The binding site on this CheW-like domain-containing protein from Rhodospirillales is built mostly from strands, where greasy side chains lie among charged groups and exposed backbone. A binder has to cover the nonpolar surface without stranding the polar atoms beside it. All structures here are computed, and each outcome is a forecast of a change in binding rather than a measurement.

Target sequence: MNQTHDLAAVEPTLELVTMSLGEHAFGVAVKHVHDILGPQQVAAVPLTSEAVLGSINLRGRIVTVLDLAVVLGLKRVTEADRALNVVIADDKELYALMVDNVGEVMTLPCSTLEPLPPTFPAGWRAISNGIFKLPDHLLLTLEPDRILAVIKAQSGKQA

Starting design, an 83-residue minibinder: MSIKERLKVELETLFKLIKGGMTISEAMKYVDEIVELAKEAGKDVKKDLEELKKEFKKFLKKYNEEQKAKARLVIQLIFIKLQ

A model of the two together, with the target as the first chain:
């Protein structure tokens, strides 16, 4: 309890691990990032979303690897054998996002998070809580539970 | 041993574990311990950590891209938590 020493009120912040697809930047809260892996050999998983590259065995756990570019309708610039995989933990579920690169951790005031403009694709709005406007680019937040929900819905529909 | 020397030992241990496959989730426990040690050192700890960071860049030359990404992220988290 620290209610007696509110002399320098702390503005709430969000710590984000940043990642990229081409010139597009994304962030996932650090608390959800379990690991970062280099290129992975995946086992194919038929009858699932086009975003699913396959699965890997990570220390005895089966982890689905998703192509974030396909999730967002973007073009991946880096070849799969040079891409990085960000392993996301959300509650008791693990999955990985394949991305072109992993950037710096950023600490941003929660108050500067803005809703996605309505002109953004519906698929982006489905998996994001908003954007941060940075000096040179936009940073799109990614919500791990929303990504998983979209993939599960797509896997039930068969392509 | 001095606080700087203790920080160096803890960081070397952490980076060796990262090279050996430690996950970011596992590393966070060590990050918290290093942050607590650094807070005991007082106001000048950031300078000592910046010097140690430069020393460890040489070690990271032999790390692959996965290991470098993890190490850089972990170092940044230490600095963030000290502020």
């Amino acid at each position: 309890m620290n209610q007696t020493h509110d002399l320098a009120a702390v503005e709430p912040t969000l710590e984000l691990v940043t990642m990229s697809l081409g010139e597009h930047a994304f962030g996932v809260a650090v608390k959800h990032v379990h690991d970062i892996l280099g290129p992975q050999q995946v086992a194919a998983v038929p009858l699932t979303s086009e975003a699913v590259l396959g699965s890997i065995n990570l220390r005895g756990r089966i982890v689905t690897v998703l192509d974030l570019a396909v999730v967002l309708g973007l073009k991946r610039v880096t070849e799969a054998d040079r891409a990085l995989n960000v392993v996301i933990a959300d509650d008791k579920e693990l999955y990985a996002l394949m991305v072109d690169n992993v950037g710096e951790v950023m600490t941003l005031p929660c108050s500067t998070l803005e809703p996605l403009p309505p002109t953004f694709p519906a698929g982006w709005r489905a998996i994001s809580n908003g954007i941060f406007k940075l000096p040179d680019h936009l940073l799109l937040t990614l919500e791990p539970d929303r990504i998983l929900a979209v993939i599960k819905a797509q896997s039930g529909k068969q392509a | 041993m001095s606080i700087k020397e203790r920080l160096k030992v803890e960081l070397e241990t952490l980076f060796k574990l990262i090279k050996g496959g430690m996950t970011i989730s596992e590393a966070m426990k060590y990050v918290d311990e290093i942050v607590e040690l650094a807070k005991e050192a007082g106001k000048d700890v950031k300078k000592d950590l910046e010097e140690l960071k430069k020393e460890f860049k040489k070690f990271l030359k032999k790390y692959n891209e996965e290991q470098k990404a993890k190490a850089r992220l972990v170092i940044q988290l230490i600095f963030i938590k000290l502020q």

The binder meets the target mainly through its second and fourth helices. Each variant is built on the current lead, initially the starting design, and compared with it.

## Variant 1: position 66

Replacing E with L at position 66 is expected to hurt. In the binder's fourth helix, E66 rests against target I36 and L37 and hydrogen bonds to the backbone of G38. Leucine keeps the packing but cannot make that bond, and binder A69 and K70 lose touch with I36. The polar tip may help seat this part of the helix.

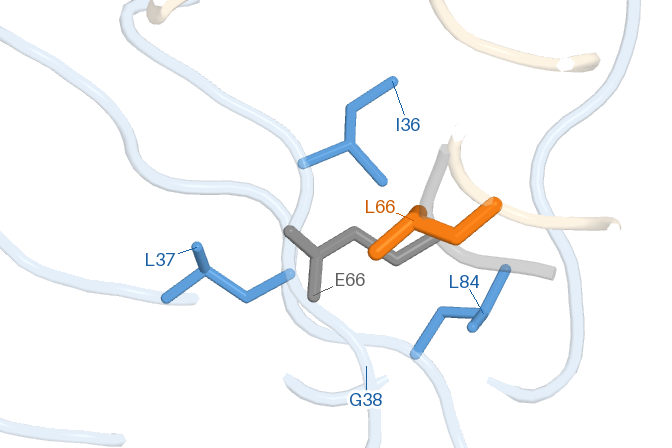
E to L at position 66 beside target I36, L37, G38 and L84, with the old side chain gray, the new one orange and the target's residues blue. Each close-up shows one of several predicted models, with close polar atoms joined by dashes; some don't hold up in repeat predictions, and the text doesn't count them.

## Variant 2: position 23

With T to V at position 23, predicted affinity decreases. Both side chains, in the loop before the second helix, lie against target H34 and D35, but the salt bridge from binder E26 to target R59 disappears. Threonine's hydroxyl might stabilize the start of the helix, though the contacts do not establish this.

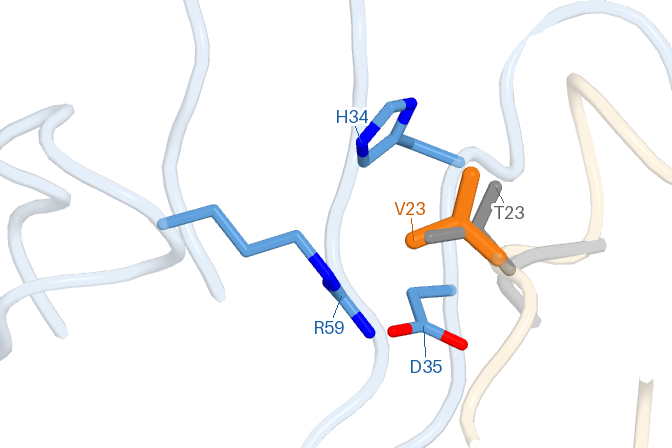
T to V at position 23, with target H34, D35 and R59.

## Variant 3: positions 26, 70 and 76

Combining E to Y at position 26, K to D at position 70 and Q to K at position 76 is predicted to be strongly deleterious. No reliable binding arrangement emerges. The replacements remove the charged partners of target R59 and D35 and alter the residue that bonds to the V105 backbone. An aspartate facing D35 could be repulsive, but the three effects cannot be separated.

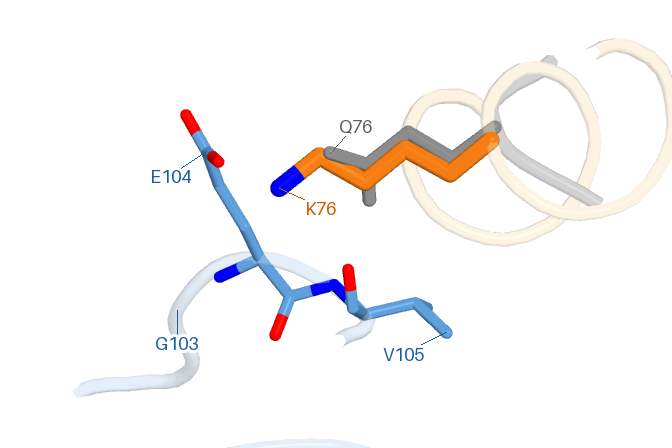
Q to K at position 76, laid onto the earlier design's pose, with target G103, E104 and V105.

## Variant 4: position 70

The modelled interaction gets much weaker with K to H at position 70 alone, and the binder's placement becomes uncertain. In the lead, this fourth-helix lysine lies against target I36 and forms a salt bridge with D35. Histidine is shorter and mostly uncharged, so it probably cannot do both jobs.

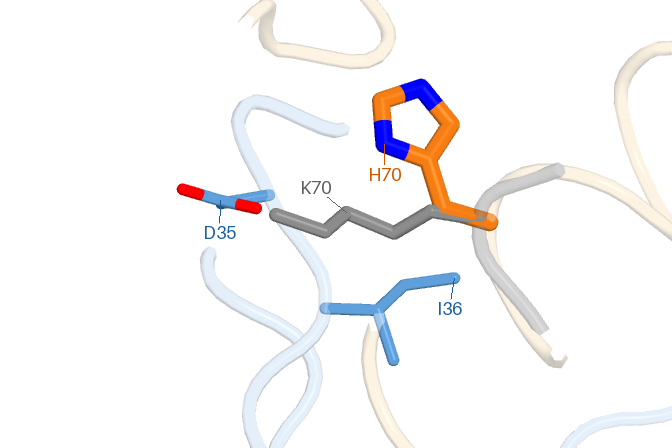
K to H at position 70, with target D35 and I36.

## Variant 5: positions 66, 77 and 80

E to R at position 66, L to Q at position 77 and I to V at position 80 give a variant that is far inferior by the score. It has no dependable pose to inspect. The replacements reverse the charge beside target G38, put a polar group where leucine touched V30, and shorten the side chain covering V105. Any of these could contribute.

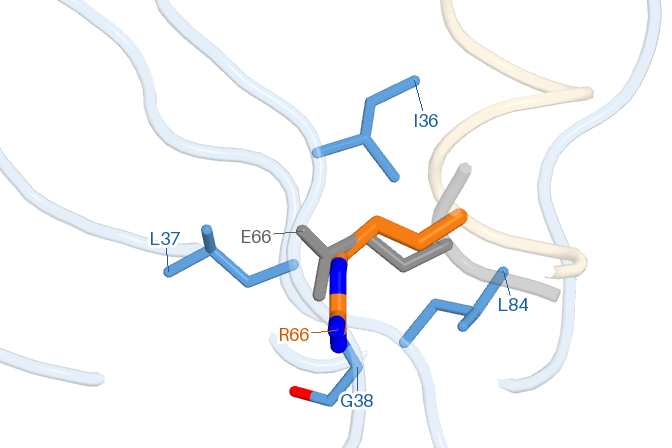
E to R at position 66, with target I36, L37, G38 and L84.

## Variant 6: positions 24, 70 and 80

Together, I to L at position 24, K to Y at position 70 and I to V at position 80 are expected to hurt badly. Again the docking is unresolved. Losing the lysine that pairs with target D35 is a plausible cause, given variant 4, but the side chains packed against I36 and V105 also change shape.

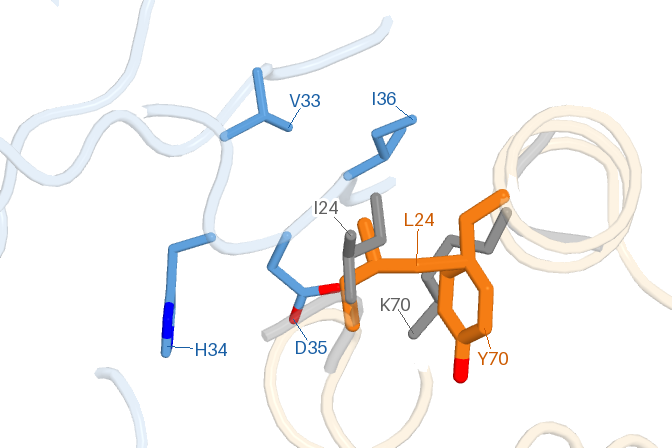
I to L at position 24 and K to Y at position 70, laid onto the earlier design's pose, with target V33, H34, D35 and I36.

## Variant 7: positions 26, 73 and 76

E to T at position 26, L to M at position 73 and Q to K at position 76 are predicted to be neutral as a set, so the lead stays. Methionine retains target V17 and V105 and also reaches I36. Against that, the R59 salt bridge goes, K76 touches V105 without bonding to its backbone, and binder I24 and I80 lose their packing on I36 and V105, respectively. Gains may offset losses, but the R59 bridge appears dispensable here.

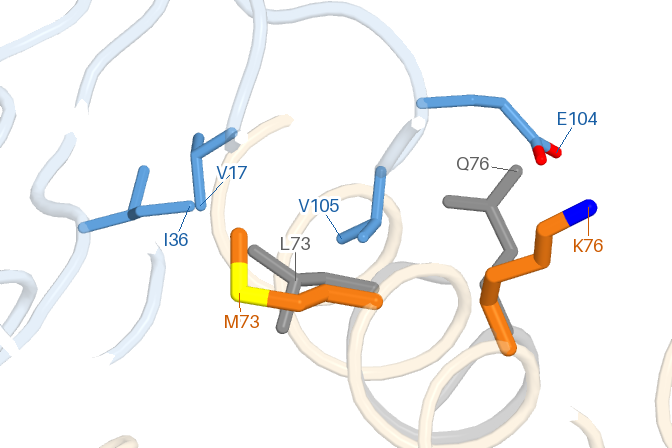
L to M at position 73 and Q to K at position 76, with target V17, I36, E104 and V105.

## Variant 8: positions 22, 25 and 80

Predicted affinity decreases sharply with M to F at position 22, S to L at position 25 and I to V at position 80. The binder docks differently: F22 has no stable contact, L25 only grazes target E15 and T107, and V80 moves to I36, L37 and L84. In the lead, S25 bonds to target H34 both backbone to backbone and through a side-chain contact. Disturbing that anchor may explain the move, although it is not tested alone.

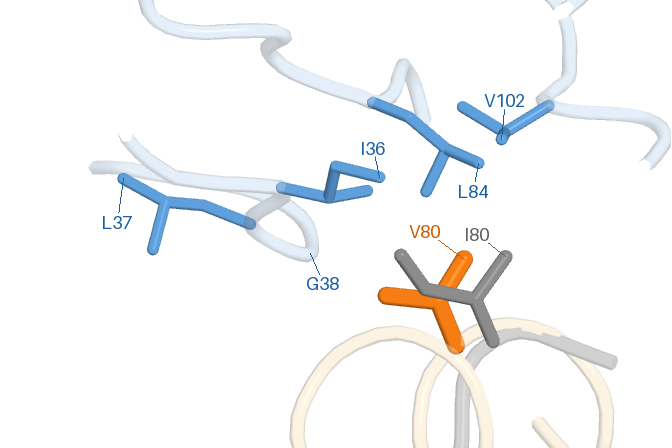
I to V at position 80, with the old binder laid onto the new pose, beside target I36, L37, G38, L84 and V102.

## Variant 9: position 24

With I to F at position 24, the modelled interaction gets stronger, and this variant becomes the current lead. Isoleucine, early in the second helix, packed against target D35 and I36. Phenylalanine reaches V30 and V33 instead, keeps the backbone pairing with H34 and adds a backbone hydrogen bond to D35. Binder T23 loses contact with H34, while A69 now touches target V102 and R72 bonds to its backbone. The larger ring seems to fill a nonpolar space and help settle both helices.

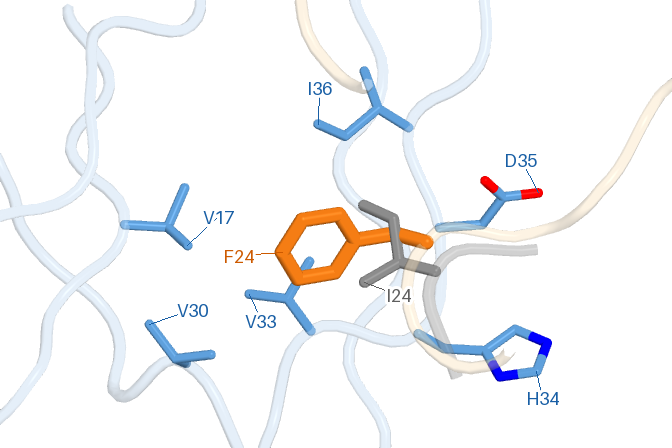
I to F at position 24, with target V17, V30, V33, H34, D35 and I36.

## Variant 10: position 76

Q to E at position 76 is inferior by the score. Glutamate preserves the hydrogen bond to the target's V105 backbone but brings a negative charge close to E104. Binder E66 and A69 also lose their packing on G38 and V102. Since the two side chains are nearly the same shape, repulsion is the likeliest explanation.

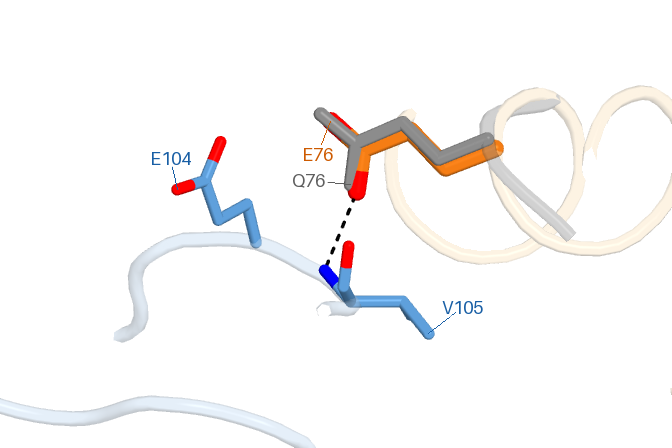
Q to E at position 76, with target E104 and V105.

## Variant 11: position 81

Predicted affinity is about unchanged by K to R at position 81, and the replacement is not kept. Lysine, near the end of the fourth helix, has no steady partner, whereas arginine forms a salt bridge with target E15. Binder Q76 also gains a bond to E104 and packing on V105. These additions bring no clear benefit, perhaps because water competes well for polar groups at the rim.

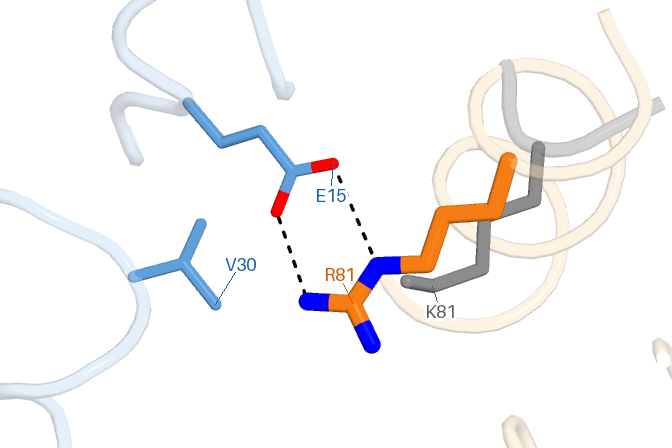
K to R at position 81, with target E15 and V30.

## Variant 12: position 24

F to Y at position 24 is predicted to be highly deleterious. The binder adopts another pose, with tyrosine against target E15, V30 and V105 and its backbone bonded to E15 instead of H34 and D35. The space that holds phenylalanine probably lacks the room or the polar partner for an added hydroxyl.

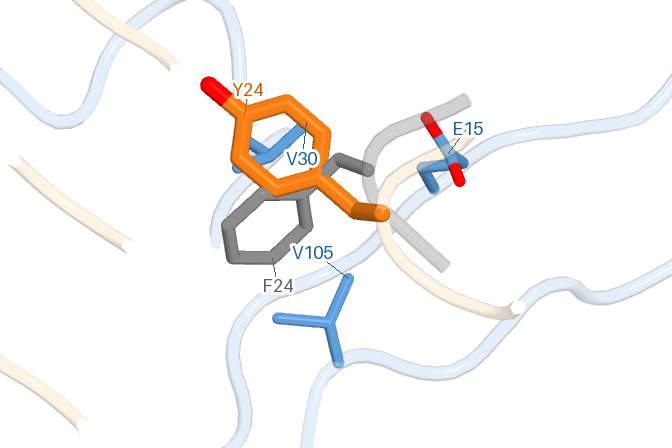
F to Y at position 24, with the old binder laid onto the new pose, beside target E15, V30 and V105.

## Variant 13: positions 26, 76 and 80

The combination of E to D at position 26, Q to M at position 76 and I to V at position 80 is expected to hurt considerably. D26 no longer reaches target R59, M76 packs on E104 and V105 without the backbone bond, and V80 only brushes V105 and its neighbors. Binder L77 also loses V105, while L73 gains I36 and V102. Poorer coverage of V105 may matter, but variant 7 tolerates similar losses, so the contacts do not fully explain the drop.

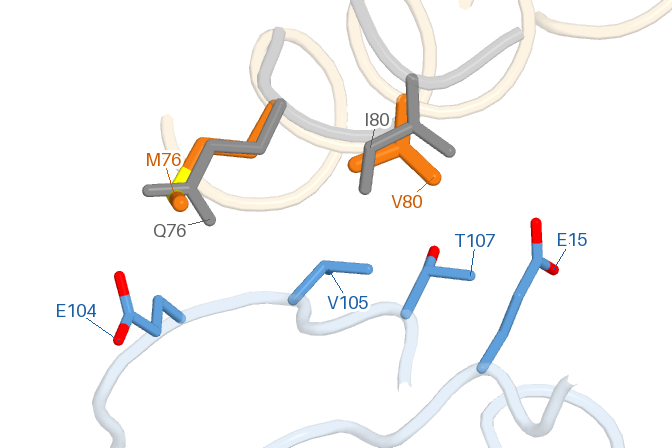
Q to M at position 76 and I to V at position 80, with target E15, E104, V105 and T107.

## Variant 14: positions 24, 69 and 73

F to Y at position 24, A to L at position 69 and L to I at position 73 make the modelled interaction far weaker. The binder shifts, and Y24 keeps only target V30. L69 loses the contacts alanine made with I36 and V102, and I73 gives up V17 and E104, scarcely meeting V105. Tyrosine alone is damaging in variant 12, so the other two replacements cannot be judged.

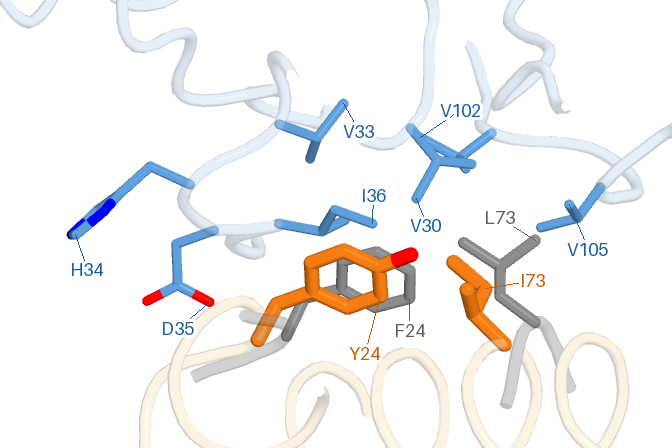
F to Y at position 24 and L to I at position 73, with target V30, V33, H34, D35, I36, V102 and V105.

## Variant 15: positions 24, 66 and 72

For F to L at position 24, E to V at position 66 and R to L at position 72, predicted affinity decreases steeply. No trustworthy complex is obtained. The variant lacks the ring against target V30 and V33, the glutamate beside G38, and the arginine that bonds to the backbone of V102 and G103. Their individual costs remain unknown.

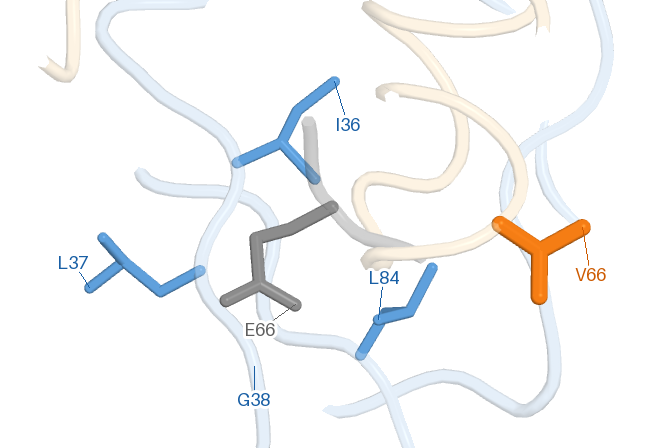
E to V at position 66, laid onto the earlier design's pose, with target I36, L37, G38 and L84.

## Variant 16: positions 24, 25 and 28

A variant with F to L at position 24, S to K at position 25 and M to L at position 28 is far inferior by the score. The backbone bonds to target H34 and D35 survive, but L24 no longer reaches V30, L28 hardly touches it, and K25 loses serine's additional hydrogen bond to H34. Backbone pairing thus seems insufficient without well-fitted side chains around it.

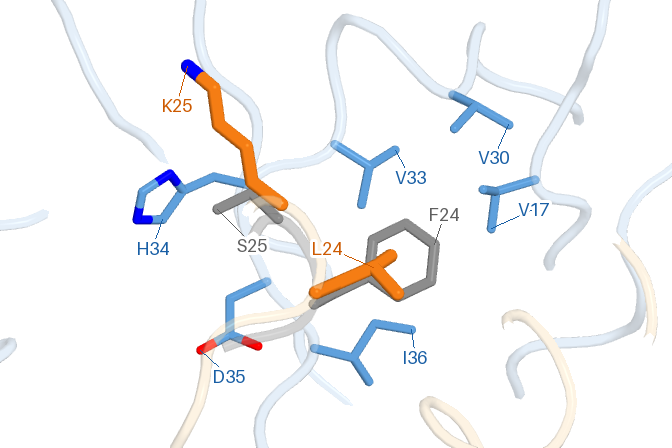
F to L at position 24 and S to K at position 25, with target V17, V30, V33, H34, D35 and I36.

## Variant 17: positions 22, 80 and 81

M to I at position 22, I to K at position 80 and K to R at position 81 are together predicted to be beneficial, and all three are kept. Position 22 still only skims target D35, K80 maintains packing on V105, and R81 pairs with E15. Binder F24 gains contact with D35 and Q76 with V105, while the R59 bridge and some packing on G38 and V102 are lost. Lysine may cover V105 with its carbon chain while its charge suits the acidic surroundings. R81 alone is neutral in variant 11, and neither of the other replacements is isolated.

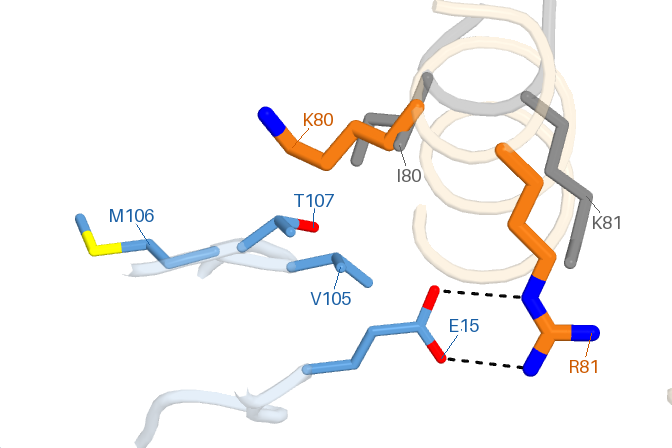
I to K at position 80 and K to R at position 81, with target E15, V105, M106 and T107.

## What the predictions favor

The best design overall is variant 17, which carries I22, F24, K80 and R81. It is superior to the start by the score, and its interface is predicted with confidence.

Final sequence: MSIKERLKVELETLFKLIKGGITFSEAMKYVDEIVELAKEAGKDVKKDLEELKKEFKKFLKKYNEEQKAKARLVIQLIFKRLQ

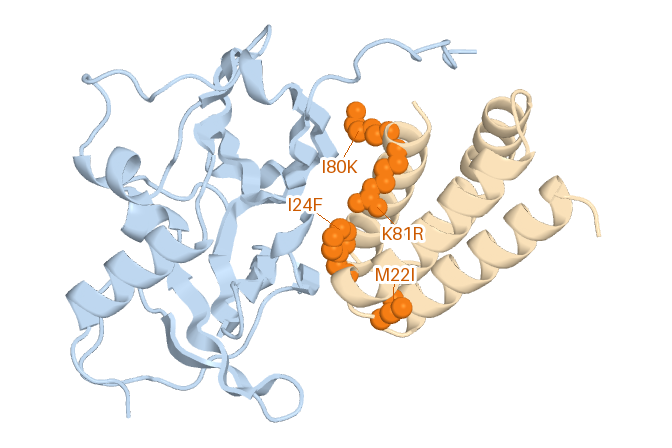
The whole final complex, with the target pale blue, the binder pale orange and the side chains that differ from the start as orange spheres.

In the second helix, the predictions favor backbone pairing of binder positions 24 and 25 with target H34, and phenylalanine at 24 against V30 and V33. Serine at 25 and threonine at 23 are worth retaining, though serine is never replaced alone.

In the fourth helix, they favor lysine at 70 for target D35 and I36, glutamate at 66 beside G38, and glutamine over glutamate at 76 near E104. The final model also has R72 bonded to the backbone of V102 and G103, and leucines at 73 and 77 covering V17, V30 and V105. Positive side chains at 80 and 81 fit, while the bridge to target R59 appears optional.

The clearest things to avoid are tyrosine at 24, histidine at 70, an acid at 76, and nonpolar stand-ins for the polar residues at 23 and 66. Valine at 80 is also suspect, although it appears only in combinations, all predicted to bind much more weakly.